# Nanobody design against an Acinetobacter sugar phosphate nucleotidyltransferase

Target: IIGQDDFAVLLPDVLVKDNSGQNDLSRMISRFEVSQAAQIMVEAVPDHLVAQYGIVDVKQSPAEGESIVMQGIVEKPAVGSAPSNLSVVGRYILPAKIMQLLENTPKGAGNEIQLTDAIAMLQSTDIVEAYRMQ

Starting nanobody (both chains numbered sequentially): QVQLVESGGGSVQAGGSLRLSCAASGVTSDNVILGWFRQAPGKQREFVAAITVLLGSTYYADSVKGRFTITRDNAKNTMYLQMDSLKPEDTAVYYCNALLLTPSLTLPRYWGQGTQVTVSS

The predicted pose of the binder on its target:
Amino acid sequence: IIGQDDFAVLLPDVLVKDNSGQNDLSRMISRFEVSQAAQIMVEAVPDHLVAQYGIVDVKQSPAEGESIVMQGIVEKPAVGSAPSNLSVVGRYILPAKIMQLLENTPKGAGNEIQLTDAIAMLQSTDIVEAYRMQ
Amino acid sequence: QVQLVESGGGSVQAGGSLRLSCAASGVTSDNVILGWFRQAPGKQREFVAAITVLLGSTYYADSVKGRFTITRDNAKNTMYLQMDSLKPEDTAVYYCNALLLTPSLTLPRYWGQGTQVTVSS
């Protein structure tokens, strides 16, 4: 029960998509243990599709299976304005404080939560990295 | 469609124990975080504990670590909060919560109606 400082968030339909890279979650956990930074799984998408997704802002694209510190997330950017072609895919390793940050968003009970807002709040006190899936 | 019903609240002396239950219905995906929040009179609602359905990972607020245990019975679609070594400051309305993890960055969240826990000194 002790040592609950991280928080894994999974989407089952991503698991079906990721059958050749089954160890991506394990790599994200290992990187969190080394860097103490939250991990946001991303994949490269075609440039013309970036307006459909949450796109991470990074200094350069990491290699598949690697992480890089990210500066933020832009929801559905204009194609010419996207900070990268790396789209969030819905898998995260996040510290437990994210649960309180989600409660502190402006939404009331029963309202939808903007996860990008909670991640932005987390970045004010913690390092967040983008992990590029294999 | 999603409904959460808490039970097990009540009054207890300091040092005592209670077990809360949350029956969840209408949750059709394993990609969900179930949790407990509480709100004491005059205070903001605060996180208590969470469990991820798919991996079973558990998380606790610092104020309850070592005293509270969250578990889930997959077969009954029911989540539990075992509260031991209760203190007067644990007095609050406890809410069951579900956060549905979708491919969208806008995530639906559902709340139960709450159950009162009162810890007397």
């Amino acid at each position: 029960i002790i040592g609950q400082d991280d928080f894994a968030v999974l989407l089952p339909d991503v698991l079906v998509k990721d059958n050749s890279g089954q160890n991506d979650l394990s790599r994200m956990i290992s990187r969190f243990e080394v860097s103490q930074a939250a991990q946001i799984m991303v994949e490269a998408v075609p440039d013309h599709l970036v307006a459909q997704y949450g796109i991470v802002d990074v200094k350069q694209s990491p290699a598949e299976g690697e992480s890089i510190v990210m500066q933020g997330i832009v929801e559905k950017p204009a194609v010419g304005s996207a900070p990268s072609n790396l789209s969030v895919v819905g898998r995260y390793i996040l510290p437990a404080k994210i649960m309180q940050l989600l409660e502190n968003t402006p939404k009331g009970a029963g309202n939808e939560i903007q996860l990008t807002d909670a991640i932005a709040m987390l970045q004010s006190t913690d390092i967040v990295e983008a992990y590029r899936m294999q | 469609q999603v409904q959460l019903v808490e039970s097990g609240g009540g009054s207890v002396q300091a040092g005592g124990s209670l077990r809360l239950s949350c029956a969840a219905s209408g949750v059709t995906s394993d990609n969900v975080i179930l949790g407990w929040f509480r709100q004491a009179p005059g205070k903001q609602r605060e996180f208590v504990a969470a469990i991820t359905v798919l991996l079973g990972s558990t998380y606790y607020a610092d104020s309850v670590k070592g005293r509270f245990t969250i578990t889930r019975d997959n077969a009954k679609n029911t989540m539990y909060l075992q509260m031991d070594s209760l203190k007067p400051e644990d007095t609050a309305v406890y809410y069951c919560n579900a956060l549905l993890l979708t491919p969208s960055l806008t995530l639906p969240r559902y709340w139960g109606q709450g159950t009162q826990v009162t810890v007397s000194s």

All structures and binding effects here are computed predictions, not measurements.

## Round 1: Leu107Arg

Q: Is Leu107Arg, in CDR3, a predicted upgrade or downgrade for binding?

A: A large downgrade. Leu107 rests against target Leu115 and forms a backbone hydrogen bond with target Ile113. With arginine, no reliable binding arrangement emerges, perhaps because charge suits this hydrophobic spot poorly. The starting design remains the parent sequence, the best so far.

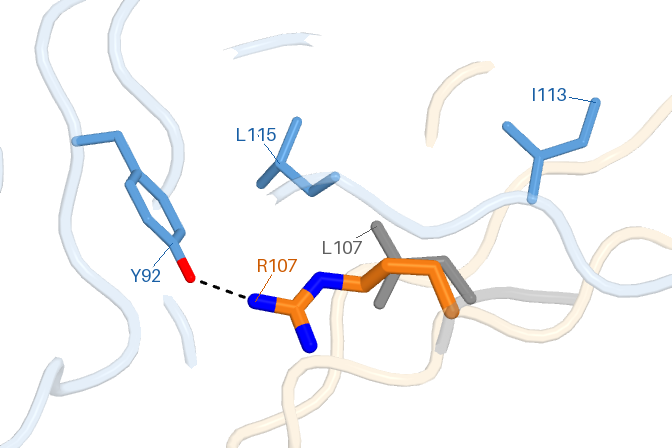
Leu107Arg near target Ile113 and Leu115, with the old side chain gray, the new orange and target residues blue. Here and below, any dashes link polar atoms that lie close in one sampled model; the description keeps to bonds found in a majority of the models.

## Round 2: Arg109Thr

Q: Does Arg109Thr, in CDR3, weaken or strengthen the modelled grip?

A: It strengthens it. Arginine forms a salt bridge with target Glu103 and touches Ile113. Threonine instead meets target Leu102 and pairs backbones with Asn111. The binder shifts, losing its Arg45 salt bridge too, while its Phe37 reaches target Leu102. A compact side chain may allow a closer fit. This becomes the parent sequence.

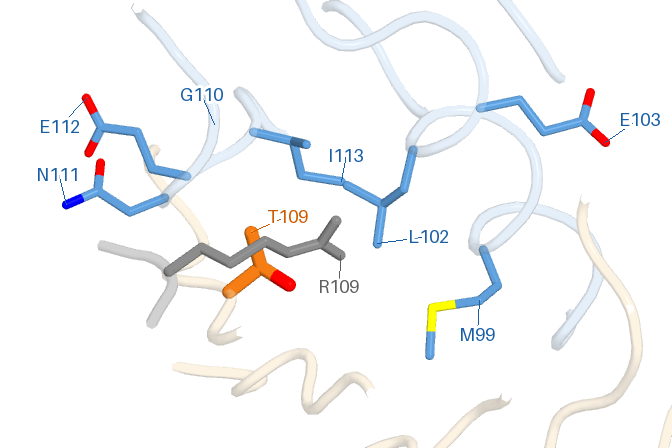
Arg109Thr near target Leu102, Glu103 and Asn111.

## Round 3: Tyr59Arg and Leu101Trp

Q: Do Tyr59Arg in CDR2 and Leu101Trp in CDR3 push predicted affinity up or down?

A: Sharply down, so both are dropped. Position 59 moves from target Ala96 and Lys97 to Asp6, Phe7 and Ala96. Tryptophan keeps leucine's contact with target Val9 and adds Tyr92, Leu94 and Leu115. However, the binder shifts and its Phe37 and Leu99 lose hydrophobic contacts. Neither replacement can be blamed alone.

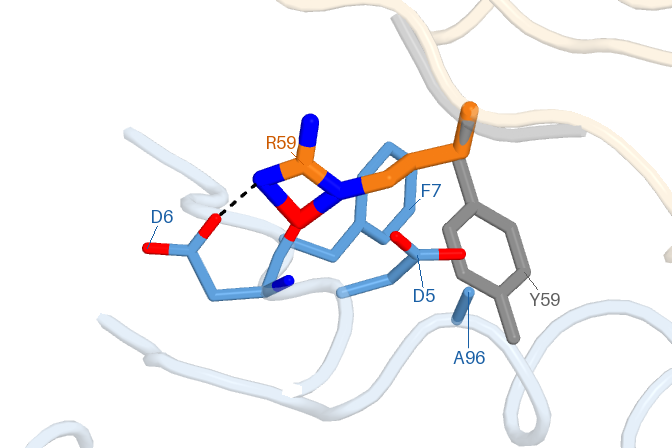
Tyr59Arg near target Asp6, Phe7 and Ala96, with the old binder laid onto the new pose.

## Round 4: Leu107Ile

Q: Is the Leu107Ile variant expected to be an upgrade or a downgrade?

A: A downgrade, and leucine stays. Isoleucine keeps the backbone bond to target Ile113 and touches Leu115, but the binder moves, separating its Phe37 from target Leu102 and its Ala50 from target Met99. With arginine also unfavorable, this CDR3 position seems to need leucine's shape as well as its hydrophobicity.

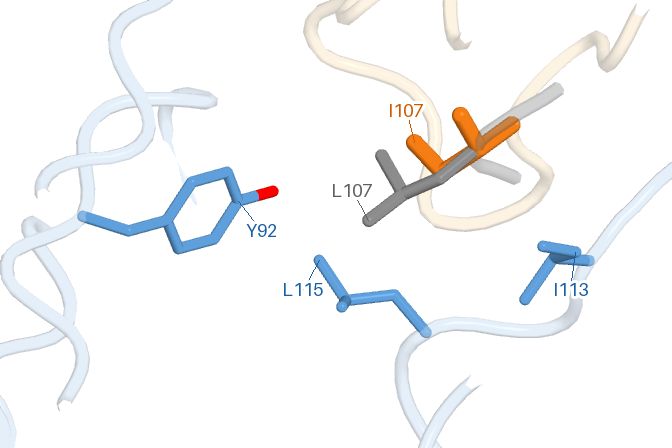
Leu107Ile near target Tyr92, Ile113 and Leu115.

## Round 5: Gly35Arg and Leu101Trp

Q: Do Gly35Arg in CDR1 and Leu101Trp in CDR3 weaken or strengthen the predicted grip?

A: They weaken it greatly and are discarded. Glycine grazes target Met99, whereas arginine finds no lasting partner. Tryptophan trades target Val9 for Tyr92, Leu94, Leu102 and Leu115. Binder Phe37 and Phe47 both lose target Met99, suggesting that bulk from either replacement, or both, displaces the framework.

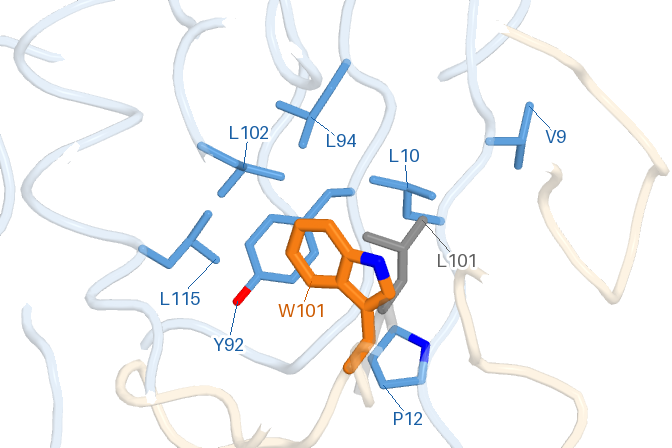
Leu101Trp near target Tyr92, Leu94, Leu102 and Leu115.

## Round 6: Asn31Lys

Q: Does Asn31Lys, in CDR1, move computed affinity up or down?

A: Neither, it seems. Asparagine has no stable contact in the parent sequence, while lysine lies against target Val9 and Leu10. These contacts bring no evident benefit, so asparagine stays.

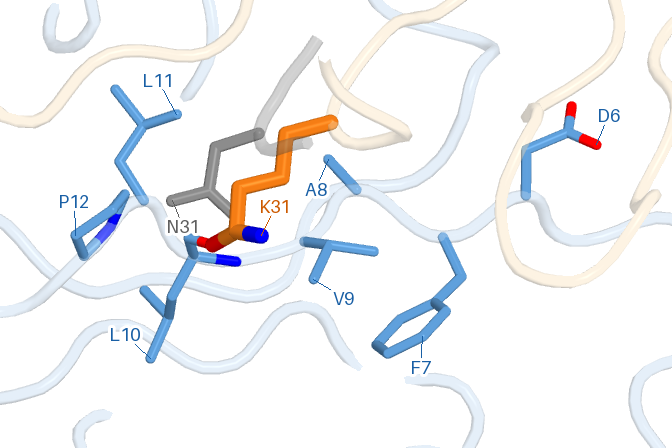
Asn31Lys near target Val9 and Leu10.

## Round 7: Thr102Ile and Leu105Met

Q: Are Thr102Ile and Leu105Met, both in CDR3, a predicted upgrade or downgrade?

A: An upgrade, and both enter the parent sequence. Position 102 gives up a backbone hydrogen bond to target Tyr92 and only brushes Gly90 and Tyr92. Methionine keeps leucine's contacts with target Val88 and Leu115, including the backbone bond, and extends to Ile73. As the binder shifts, its Asn31 bonds to the target Tyr92 backbone and its Leu55 meets target Ile29 and Phe32. Methionine's flexible reach plausibly helps, but the credit cannot be divided.

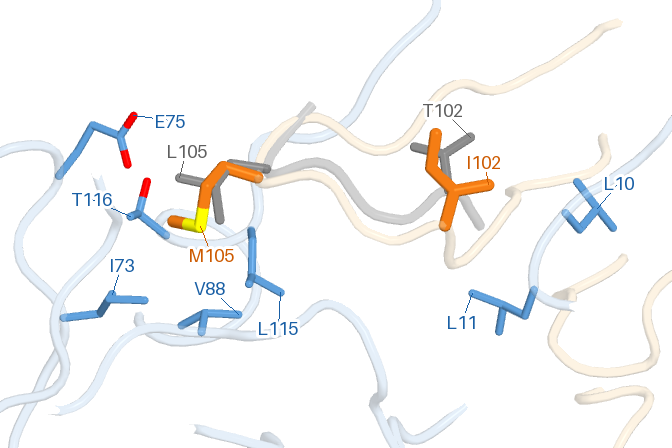
Leu105Met and Thr102Ile with target Ile73, Val88 and Leu115.

## Round 8: Ile33Asp and Tyr110Met

Q: Do Ile33Asp in CDR1 and Tyr110Met in CDR3 loosen or tighten the modelled grip?

A: They loosen it severely, leaving no dependable pose, and neither is kept. Ile33 sits against target Ala96, Ile98 and Met99, while Tyr110 has no persistent contact. Placing a charge on that hydrophobic helix face is the likelier cause, though it is not tested alone.

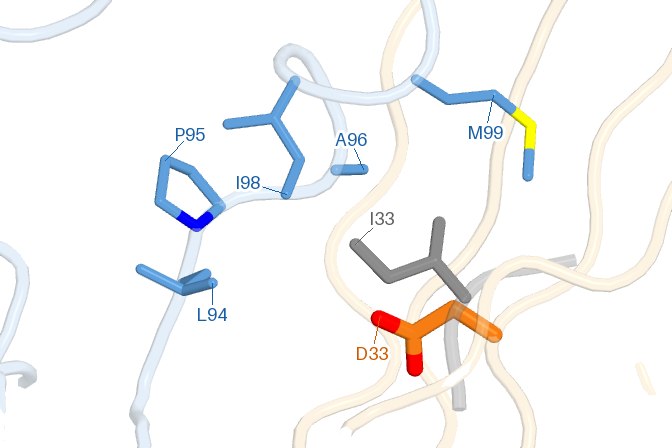
Ile33Asp near target Ala96, Ile98 and Met99, with the variant laid onto the earlier design's pose.

## Round 9: Tyr59Arg

Q: Does Tyr59Arg alone push predicted affinity up or down?

A: Down, so tyrosine stays. As in round 3, arginine leaves target Lys97, touches Phe7 and bonds to the Asp6 backbone. The binder shifts, and its Ile33 loses target Ala96 and Ile98. The CDR2 tyrosine's flat ring may seat the binder on this helix better than a flexible, charged chain.

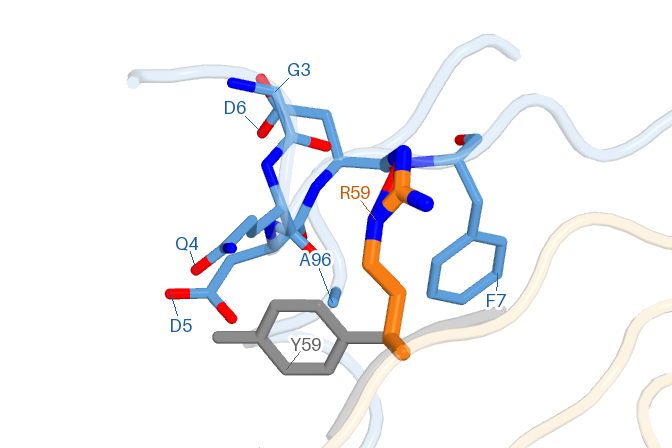
Tyr59Arg near target Asp6, Phe7 and Ala96, with the old binder laid onto the new pose.

## Round 10: Ser29Tyr

Q: For predicted binding, is Ser29Tyr in CDR1 an upgrade or a downgrade?

A: An upgrade, giving a new parent sequence. Serine has no steady partner, and tyrosine only skims target Arg91, but neighboring binder Asp30 gains a salt bridge to that arginine. Binder Thr109 loses a hydrogen bond to the target Asn111 backbone. The benefit may be indirect, through positioning of the loop.

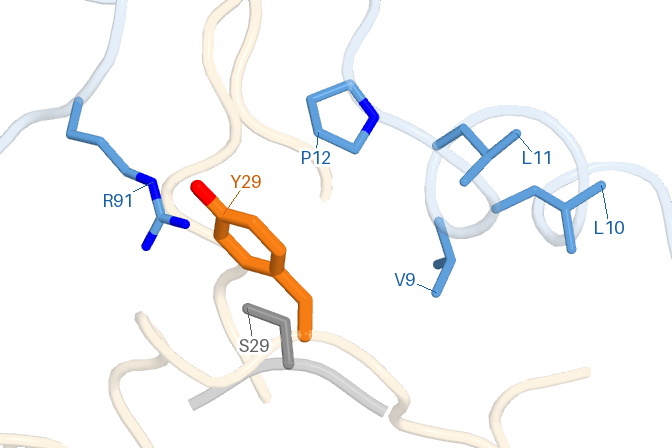
Ser29Tyr near target Pro12 and Arg91.

## Round 11: Thr52Ser

Q: Is Thr52Ser, in CDR2, expected to weaken or strengthen the grip?

A: Neither; it is essentially unchanged. Losing a methyl group lightens the contact with target Ala96, and the binder's Asp30 salt bridge disappears. New contacts from binder Phe47 and Leu55 may compensate. Threonine is retained.

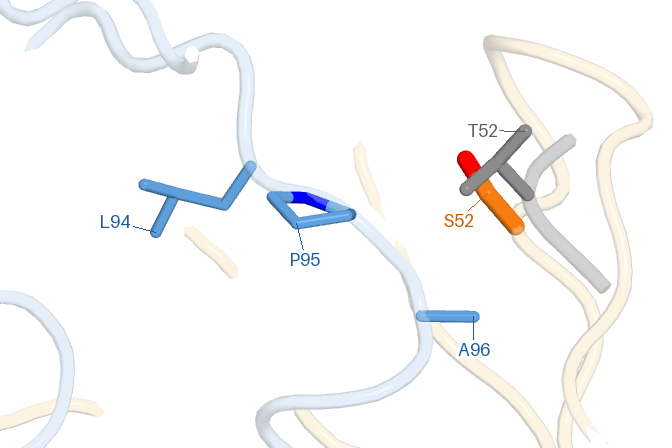
Thr52Ser near target Pro95 and Ala96.

## Round 12: Ile102Leu

Q: Does Ile102Leu, in CDR3, raise or lower computed affinity?

A: Neither appreciably, so isoleucine stays. Both side chains only graze target Tyr92, with leucine also brushing Gly90, so branching probably matters little here. The binder's Asp30 salt bridge again vanishes without evident cost.

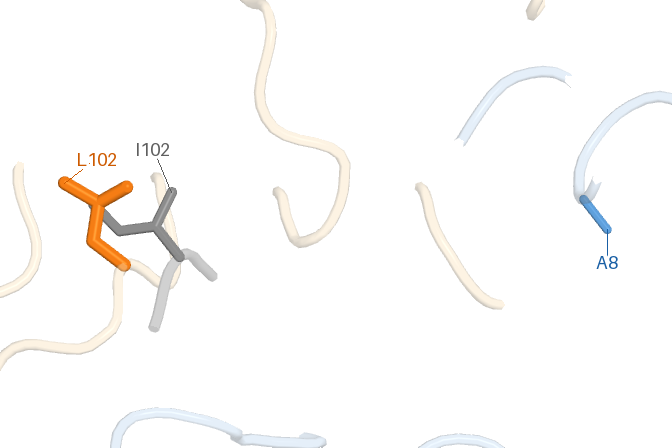
Ile102Leu near target Ala8.

## Round 13: Tyr29Ser and Thr52Ser

Q: Are Tyr29Ser in CDR1 and Thr52Ser in CDR2 a predicted upgrade or downgrade?

A: A sideways move, and the parent sequence stands. Position 29 and binder Asp30 lose target Arg91, and position 52 eases off target Ala96. Binder Leu54 and Leu55 gain hydrophobic contacts. Since Thr52Ser alone is neutral, this casts doubt on how much Tyr29 itself contributes.

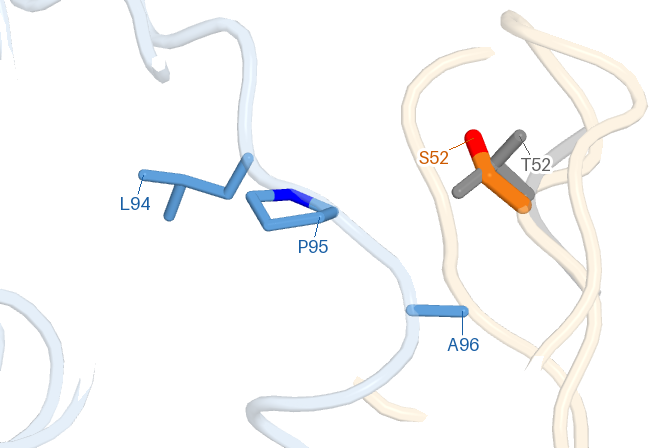
Thr52Ser near target Leu94, Pro95 and Ala96.

## Round 14: Met105Gly and Thr109Lys

Q: Do Met105Gly and Thr109Lys, both in CDR3, weaken or strengthen the predicted grip?

A: They weaken it drastically, with no trustworthy pose, and are dropped. Glycine removes the side chain touching target Ile73, Val88 and Leu115. Lysine puts a long, charged chain, like the original arginine, where threonine fits against target Leu102 and Asn111. Either could be responsible.

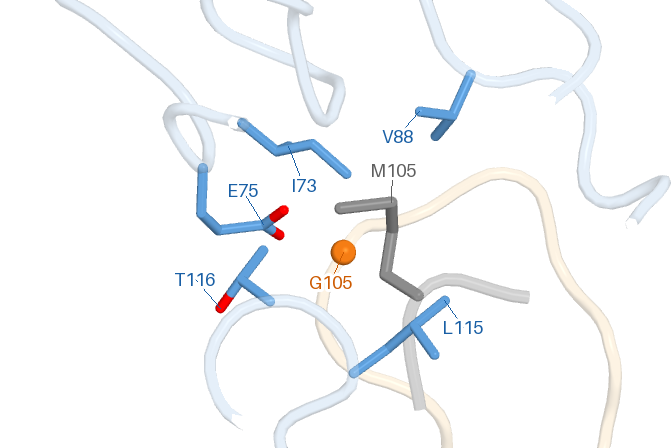
Met105Gly near target Ile73, Val88 and Leu115.

## Round 15: Tyr29Arg

Q: Does Tyr29Arg, in CDR1, send modelled affinity up or down?

A: Neither, apparently, and tyrosine stays. Arginine loses tyrosine's glancing contact with target Arg91 and finds no firm alternative, while the binder's Asp30 salt bridge lapses. This position appears tolerant, leaving the gain in round 10 poorly explained by contacts.

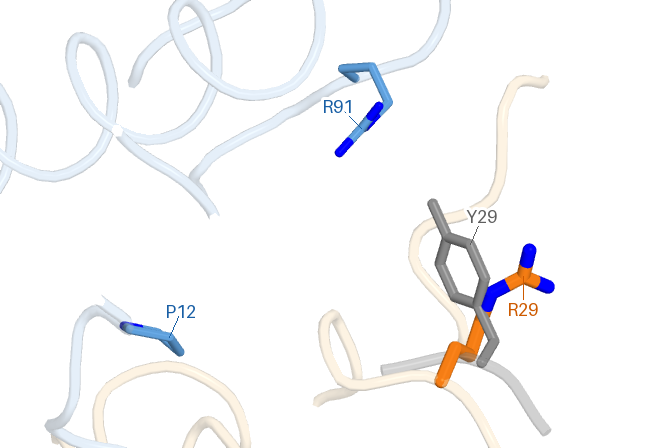
Tyr29Arg near target Pro12 and Arg91.

## Round 16: Ser104Asn

Q: Is Ser104Asn, in CDR3, an expected upgrade or downgrade?

A: Neither, so serine is kept. Both residues hydrogen-bond to target Tyr92 through their own backbone, which probably explains why the side chain matters little.

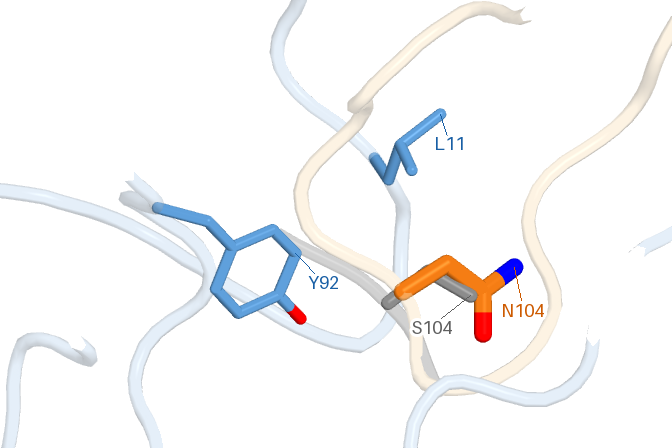
Ser104Asn near target Leu11 and Tyr92.

## What this target wants

The best design comes from round 10 and carries Ser29Tyr, Thr102Ile, Leu105Met and Arg109Thr. It is predicted to bind far better than the start, with a confidently modelled interface.

Final sequence: QVQLVESGGGSVQAGGSLRLSCAASGVTYDNVILGWFRQAPGKQREFVAAITVLLGSTYYADSVKGRFTITRDNAKNTMYLQMDSLKPEDTAVYYCNALLLIPSMTLPTYWGQGTQVTVSS

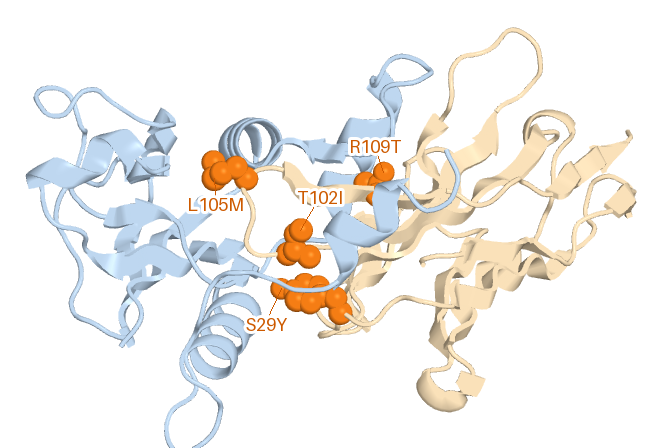
The final complex, with the target pale blue, the binder pale orange and side chains that differ from the start as orange spheres.

The predictions favor hydrophobic coverage of the target helix from Ala96 to Glu103, especially Met99. Binder Ile33 and framework Phe37 and Phe47 provide it, with Tyr59, better than arginine, beside target Ala96 and Lys97.

They also favor a CDR3 whose positions 105, 107 and 109 pair backbones with target Leu115, Ile113 and Asn111. Position 105 appears to suit a long hydrophobic side chain, 107 leucine in particular, and 109 compact threonine over a long, positive residue. Binder positions 29, 31, 52, 102 and 104 tolerate the alternatives tried, and the salt bridge from binder Asp30 to target Arg91 looks dispensable.

The predictions argue against arginine at binder positions 59 and 107. Less certainly, because these come only in pairs, they disfavor aspartate at 33, bulk at 35 or 101, and glycine at 105. Extra contacts at one residue tend not to pay when the binder loses its seat on the hydrophobic helix.